Student: What surface of the target does this minibinder cover?

Tutor: A largely hydrophobic patch of a bacterial cyclase, spanning strands, loops and helices. Every structure and binding outcome here comes from prediction, not measurement.

Student: Here is the target: MPEQVTKSIIVKGKVSDIYDIWADFEKFPNFMEPVKRIEKTGDRTSHWVVEGPFDSVIEWDAETTTLEQNKRIAWNSKNGDIKTSGQVTFTELPQNQTQVNVTLQYLPKGISSVIYDKLFGNLEEQLAENLRKFKAFAEEQA

And the starting binder: SSKREELEEAREEFRQMMKAMSMAMMMNAEARAFGGGAGFFFSEETLKEYMDEAKEMKEEIEELERELQ

This is the structural model for those sequences.
Amino acid sequence: MPEQVTKSIIVKGKVSDIYDIWADFEKFPNFMEPVKRIEKTGDRTSHWVVEGPFDSVIEWDAETTTLEQNKRIAWNSKNGDIKTSGQVTFTELPQNQTQVNVTLQYLPKGISSVIYDKLFGNLEEQLAENLRKFKAFAEEQA
Amino acid sequence: SSKREELEEAREEFRQMMKAMSMAMMMNAEARAFGGGAGFFFSEETLKEYMDEAKEMKEEIEELERELQ
Repeated sequence: MPEQVTKSIIVKGKVSDIYDIWADFEKFPNFMEPVKRIEKTGDRTSHWVVEGPFDSVIEWDAETTTLEQNKRIAWNSKNGDIKTSGQVTFTELPQNQTQVNVTLQYLPKGISSVIYDKLFGNLEEQLAENLRKFKAFAEEQA
Repeated sequence: SSKREELEEAREEFRQMMKAMSMAMMMNAEARAFGGGAGFFFSEETLKEYMDEAKEMKEEIEELERELQ
């Protein structure tokens, strides 16, 4: 049974500006040092390689399933039976505001409730905090 | 034996931890590339704690393996 978390924030700025800031990931402090390589494998597909624990390598394939300018980005990823997906939507609001809504889905199959609670128990709070950081960054840029 | 059962349980727990870590690392990496303006879903501190725990599990497995040789 897939797990899902959804969080949203309201950001001051018109939707096109907020979408562009979100899409320009090079300007954000990111946890990218373990990422060894991202290789495009098609128009909307890529192969990812990250450094894992104990000198291991974690590899997976990802696909952008929806790309609607100024409205929505959605994706899914697969590494064997490990499956994740997500989407972000951007909604224009009155008074020069944009709602940014993020949904993440993942399948915790084969992970005990103890391990799941340890790592994923705070995911919703972490997502909310990261969206607050995005809001702060975006409002200083816009 | 009970030691063999203990070893197999430790191995299974480790496999589940590694699967959870892989899923978390996939989600973190993708936050950036798919318009991940939110940064990280799992903080560096959280991932480090998880890495330390996995290391302890691996060491326990190795100790049990030596005891059964």

The first trial makes the binder replacements N28Y, E30R and L47A. What do the original residues touch?

Tutor: N28 and L47 have no lasting contact, while E30, in the first helix, hydrogen-bonds to target W60, S77 and T84. Predicted binding is far weaker, with no reliable placement. Arginine may not fit that polar site, though the other replacements could contribute.

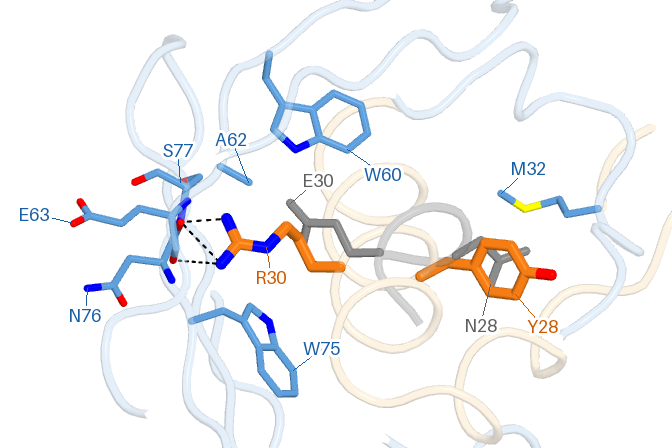
E30R and N28Y near target W60, W75 and S77, with old side chains gray, new ones orange and target residues blue. Throughout, dashed lines are the polar contacts of just the one model drawn; a bond that most other predictions lack is treated as absent in the text.

Student: What about K19Y and F41D?

Tutor: K19 forms a salt bridge with target D81, and loop residue F41 rests on target L104 and L127. Predicted affinity is much lower, and the pose is uncertain. Losing the charge pair or putting aspartate among leucines could each be costly.

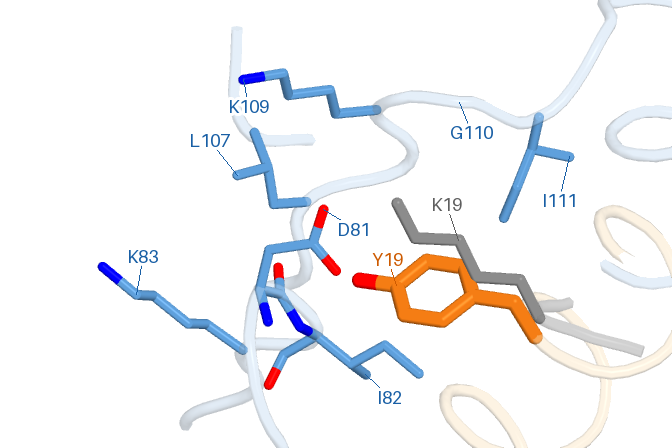
K19Y overlaid on the earlier pose, near target D81, I82 and K109.

Student: And M21L with F41L?

Tutor: M21 touches target P53, and F41 those same leucines. The pair is computed to be favorable and becomes the current lead. L21 only grazes target L119, while L41 adds target L123 to its contacts. Leucine may fit this greasy patch better, though neither replacement is isolated.

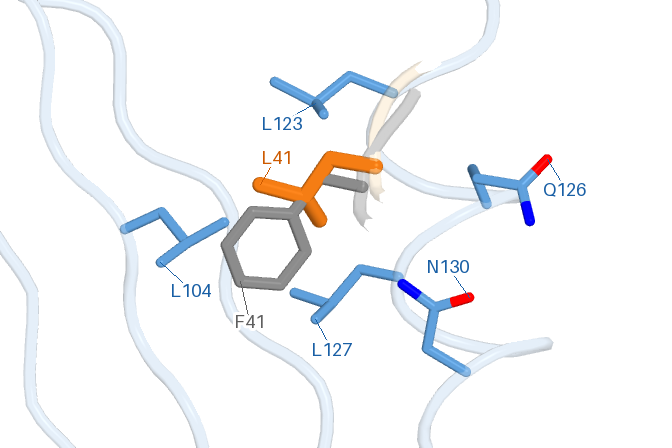
F41L among target L104, L123 and L127.

Student: How do M26Y and A54F fare?

Tutor: M26 lies against target W60, S77, N79 and I82; A54, in the second helix, meets target F54. Predicted binding is much weaker. Y26 hydrogen-bonds to target S77 and the new phenylalanine reaches target P53, so their contacts don't explain the drop. One or both rings may be too bulky.

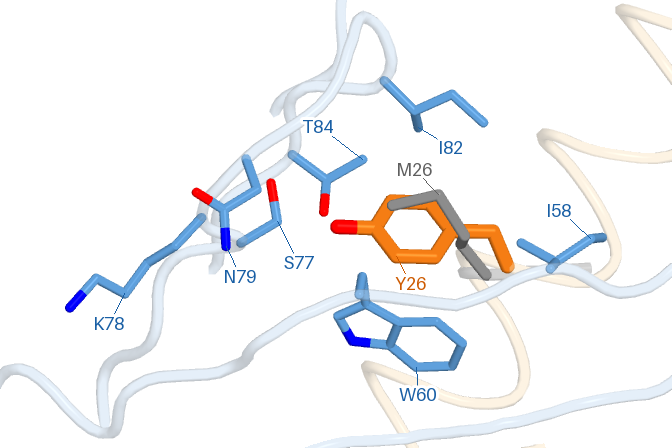
M26Y near target I58, W60, S77 and I82.

Student: What of Y50R and A54E?

Tutor: Y50 leans on target K118 and L119, hydrogen-bonding to the K118 backbone; A54 touches target F54. Predicted affinity is essentially unchanged, so the current lead stays. R50 keeps both neighbors and E54 shifts to target P53, suggesting these positions accept charge.

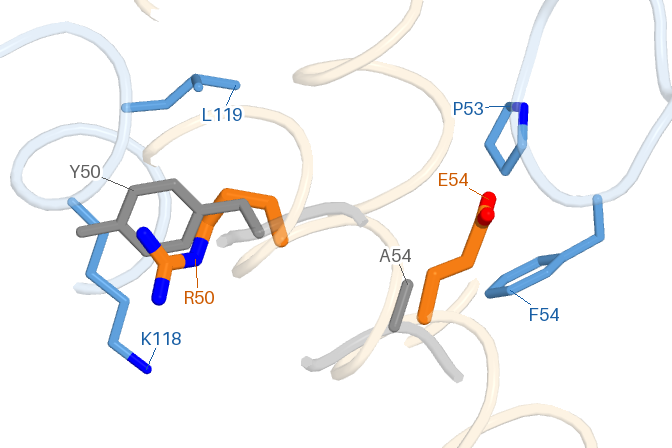
Y50R and A54E with target P53, F54, K118 and L119.

Student: And M26R with F40M?

Tutor: M26 still sits by target W60 and I82. F40 touches target F31, and its backbone hydrogen-bonds to target Q126 and N130. The pair is computed to be neutral. R26 hydrogen-bonds to target S77 and the I82 backbone, perhaps offsetting lost packing at position 40. M40 keeps the backbone bond to N130.

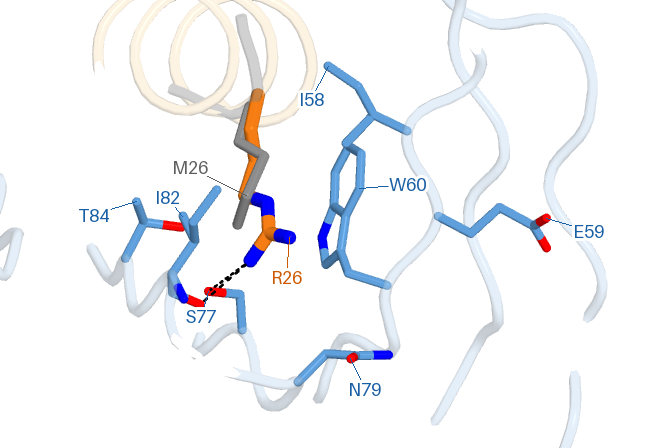
M26R beside target W60, S77, I82 and T84.

Student: What happens with M26Q and A54V?

Tutor: These again replace the methionine by target W60 and the alanine by target F54. Predicted affinity is higher, making this the current lead. Q26 retains packing on W60 and hydrogen-bonds to target T84 and the I82 backbone, while V54 stays against F54. An amide suiting a partly polar pocket, a modestly larger hydrophobe, or both could account for it.

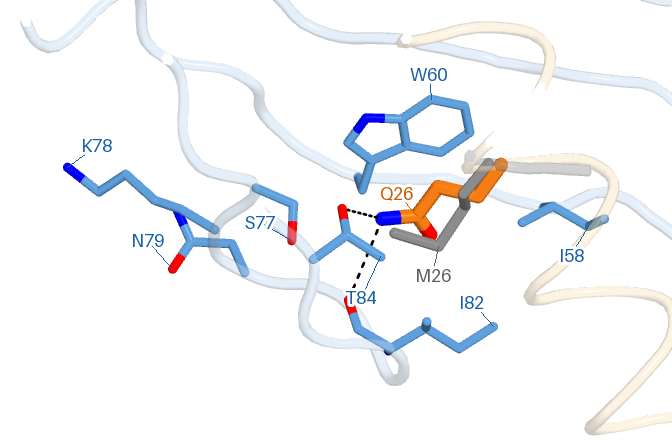
M26Q beside target W60, I82 and T84.

Student: Next come A33Y, F42W and E44P.

Tutor: A33 touches target W48, F42 nestles against target L119, F120 and L123, and E44 has no persistent partner. Predicted binding is stronger, and all three enter the current lead. Y33 extends to target I38, W42 keeps the packing and adds a hydrogen bond to the L119 backbone, and P44 stays clear. The larger rings may cover more surface and proline may steady the second helix's start, but the credit is shared.

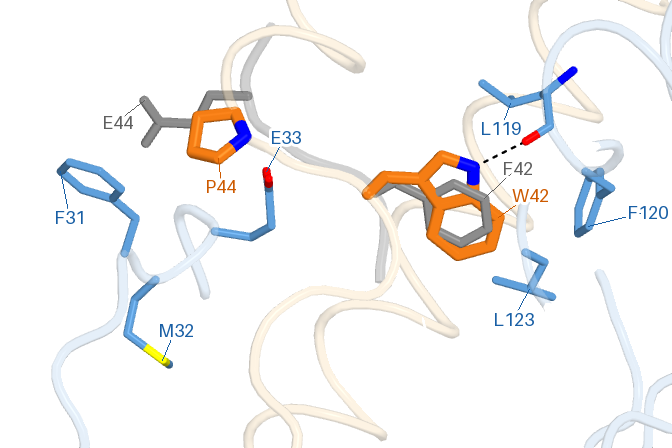
F42W and E44P, with target L119, F120 and L123.

Student: What do K19R and F34Q do?

Tutor: K19 now touches target I111 and hydrogen-bonds to the target K109 backbone; F34 rests on target W75. The combination is computed to be unfavorable. R19 adds a bond to the target D81 backbone, and Q34 touches target W48 and W75. Glutamine may be a poorer partner for tryptophan than an aromatic ring is.

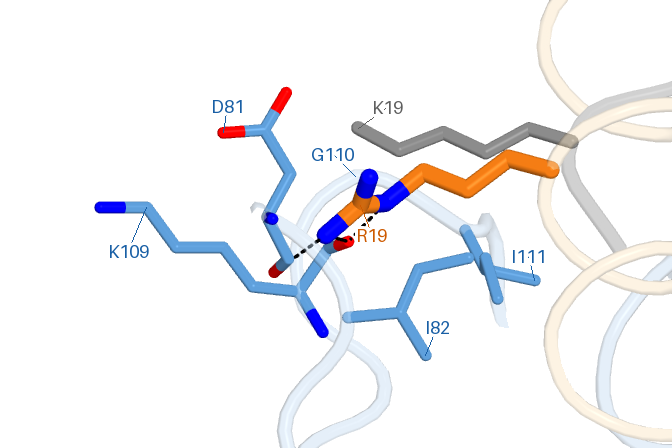
K19R near target D81, K109 and I111.

Student: And K19R with M18L and M25L?

Tutor: K19 is as before, M18 covers target P53 and F54, and M25 touches target G52 and I58. Predicted binding holds about level. R19 again bonds to both backbones, L18 only brushes its neighbors, and L25 meets target P34 and I58. Arginine seems tolerable, casting suspicion on F34Q in the previous trial.

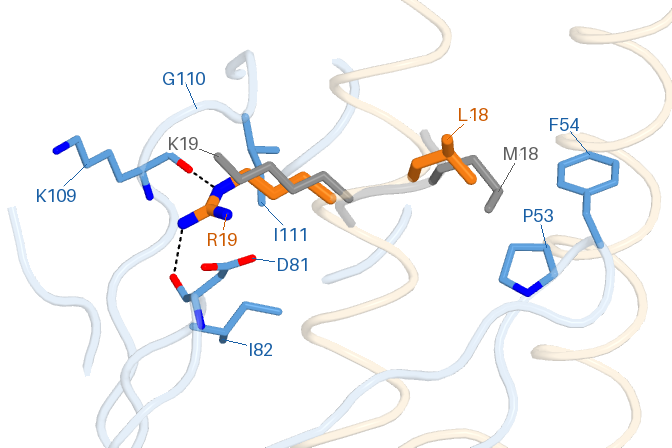
K19R and M18L with target P53, F54, D81 and K109.

Student: How about K19R, Y33F and F40R?

Tutor: K19 lies by target K109 and I111, Y33 on target I38 and W48, and F40 by target N30 and N130. There is little change in predicted affinity. R19 keeps its K109 bond, and R40 forms a salt bridge with target E33. The phenylalanine at 33 preserves tyrosine's contacts, so the hydroxyl looks dispensable.

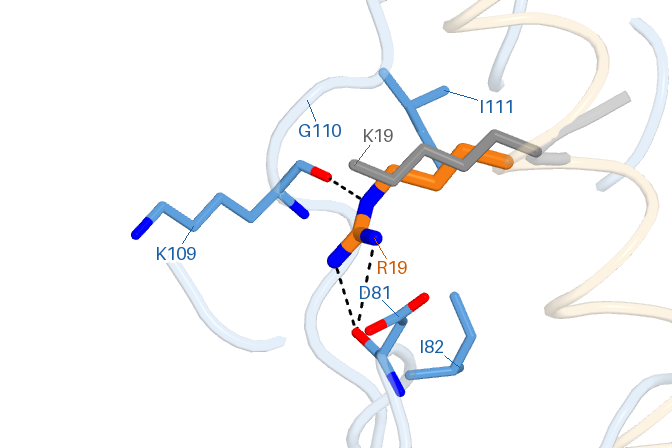
K19R near target I82, K109 and I111.

Student: What about F14Y, A20I and Y50F?

Tutor: F14 touches target F54, A20 target I111, and Y50 target K118 and L119. Predicted affinity is lower. Y14 keeps its partner, but I20 shifts to target I115, F50 disengages, and binder Q16 loses its hold on target I111 and S112. Isoleucine may crowd that loop, or position 50 may need a polar tip, which tyrosine and arginine both offer.

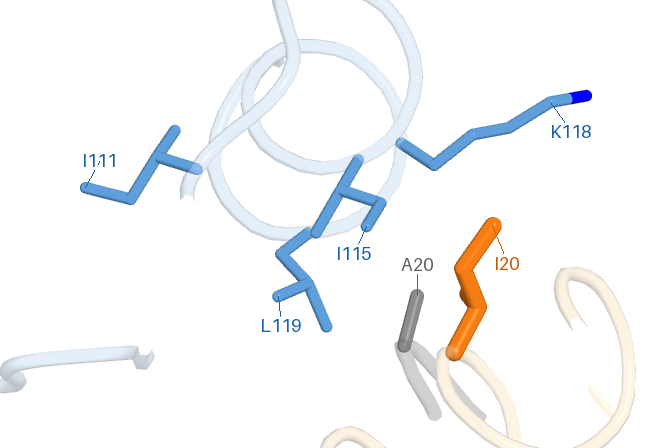
A20I near target I111 and I115.

Student: And S22N with M27P?

Tutor: S22 hydrogen-bonds to target D81, and M27 fits among target I82, T84, Y106 and F120. The pair is computed to be strongly unfavorable, leaving no dependable pose. Proline probably disrupts the helix and gives up that packing, though S22N may contribute.

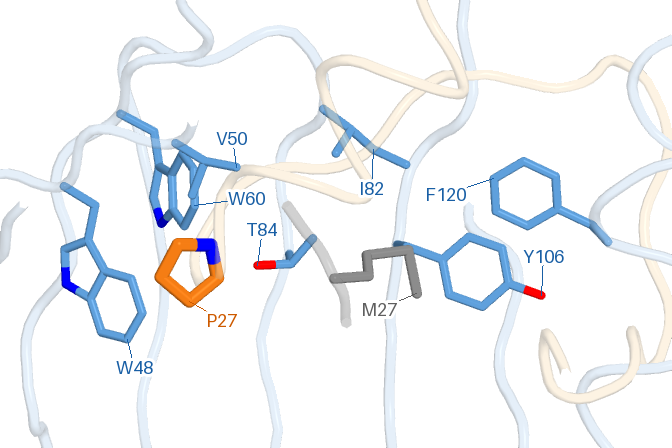
M27P overlaid on the earlier pose, near target I82, Y106 and F120.

Student: What follows from Q26M and E30Q?

Tutor: Q26 now hydrogen-bonds to target S77 and the I82 backbone, and E30 to target W60 and T84. Predicted binding is about the same. M26 packs along target S77 to N79, while Q30 takes over the S77 bond. Position 30 apparently needn't be charged, and these neighbors may compensate for each other.

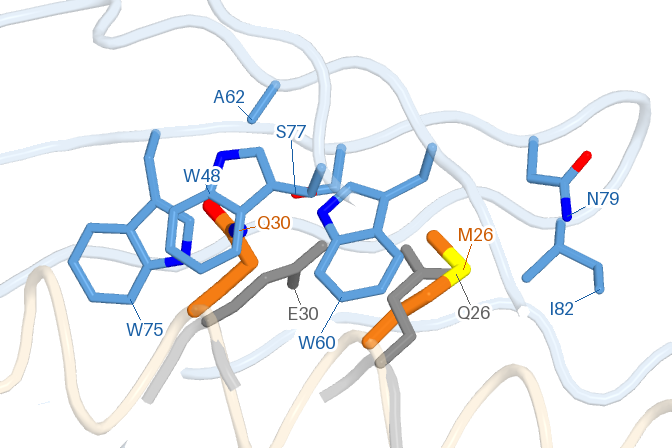
Q26M and E30Q around target W60, W75 and S77.

Student: And L21E with A38S?

Tutor: L21 touches target P53, and A38 skims target N130. Predicted affinity hardly moves. E21 still meets P53, while S38 touches target K133 and hydrogen-bonds to the F134 backbone. That bond may merely replace one with water.

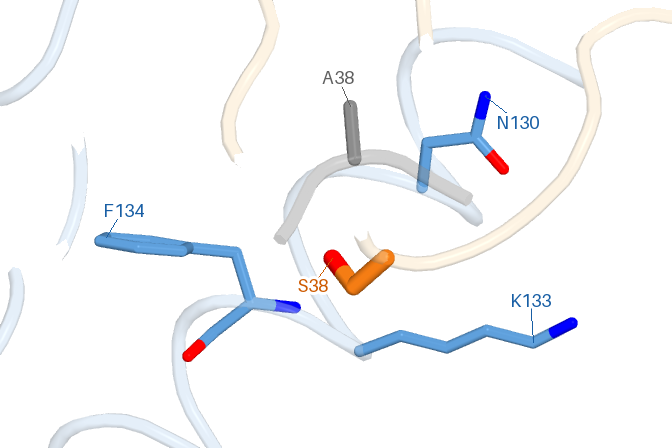
A38S near target N130, K133 and F134, with the old binder overlaid on the new pose.

Student: What about L21Y and R32K?

Tutor: L21 lies on target P53, and R32 on target N30 and M32. These replacements are computed to be neutral too. Y21 keeps P53, and K32 moves to target F31. Position 21 seems permissive.

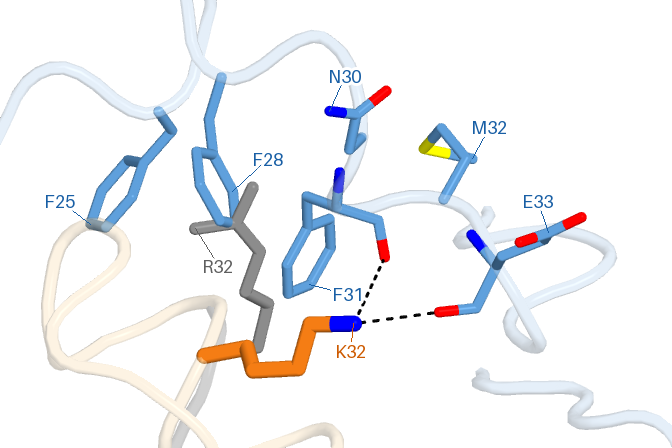
R32K near target N30, F31 and M32.

Student: Which design is best overall?

Tutor: The one carrying M21L, M26Q, A33Y, F41L, F42W, E44P and A54V. Its predicted binding is far stronger than the starting design's, with a confidently modelled interface: SSKREELEEAREEFRQMMKALSMAMQMNAEARYFGGGAGFLWSPETLKEYMDEVKEMKEEIEELERELQ

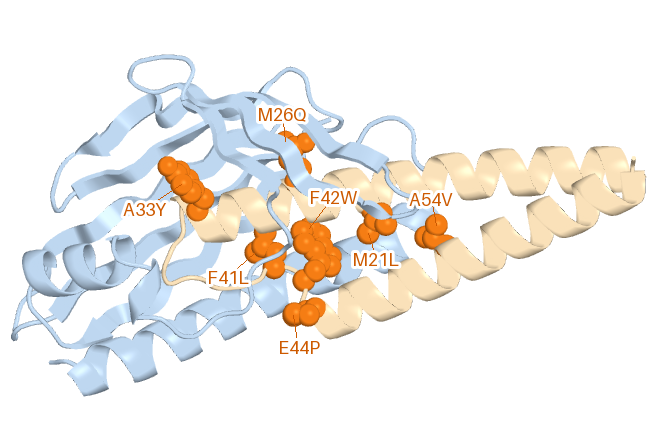
The final complex, with the target pale blue, the binder pale orange and changed side chains as orange spheres.

Student: So what does this target want from a binder?

Tutor: The predictions favor an intact first helix, with hydrophobic M23 and M27 against target I82 and F120, and aromatics at 33 and 34 against target W48 and W75. Between these, glutamine at 26 and glutamate at 30 suit the polar site around target S77 and T84, though methionine paired with glutamine does about as well.

In the loop, they favor leucine at 41 and tryptophan at 42 for the target's leucine-rich patch, with valine at 54 in the second helix against target F54. Binder positions 21 and 40 accept varied side chains.

They argue against proline in mid-helix, arginine at 30, aspartate at 41, glutamine at 34, and large rings at 26 or 54. Since replacements always come in groups, each single-position preference remains an inference.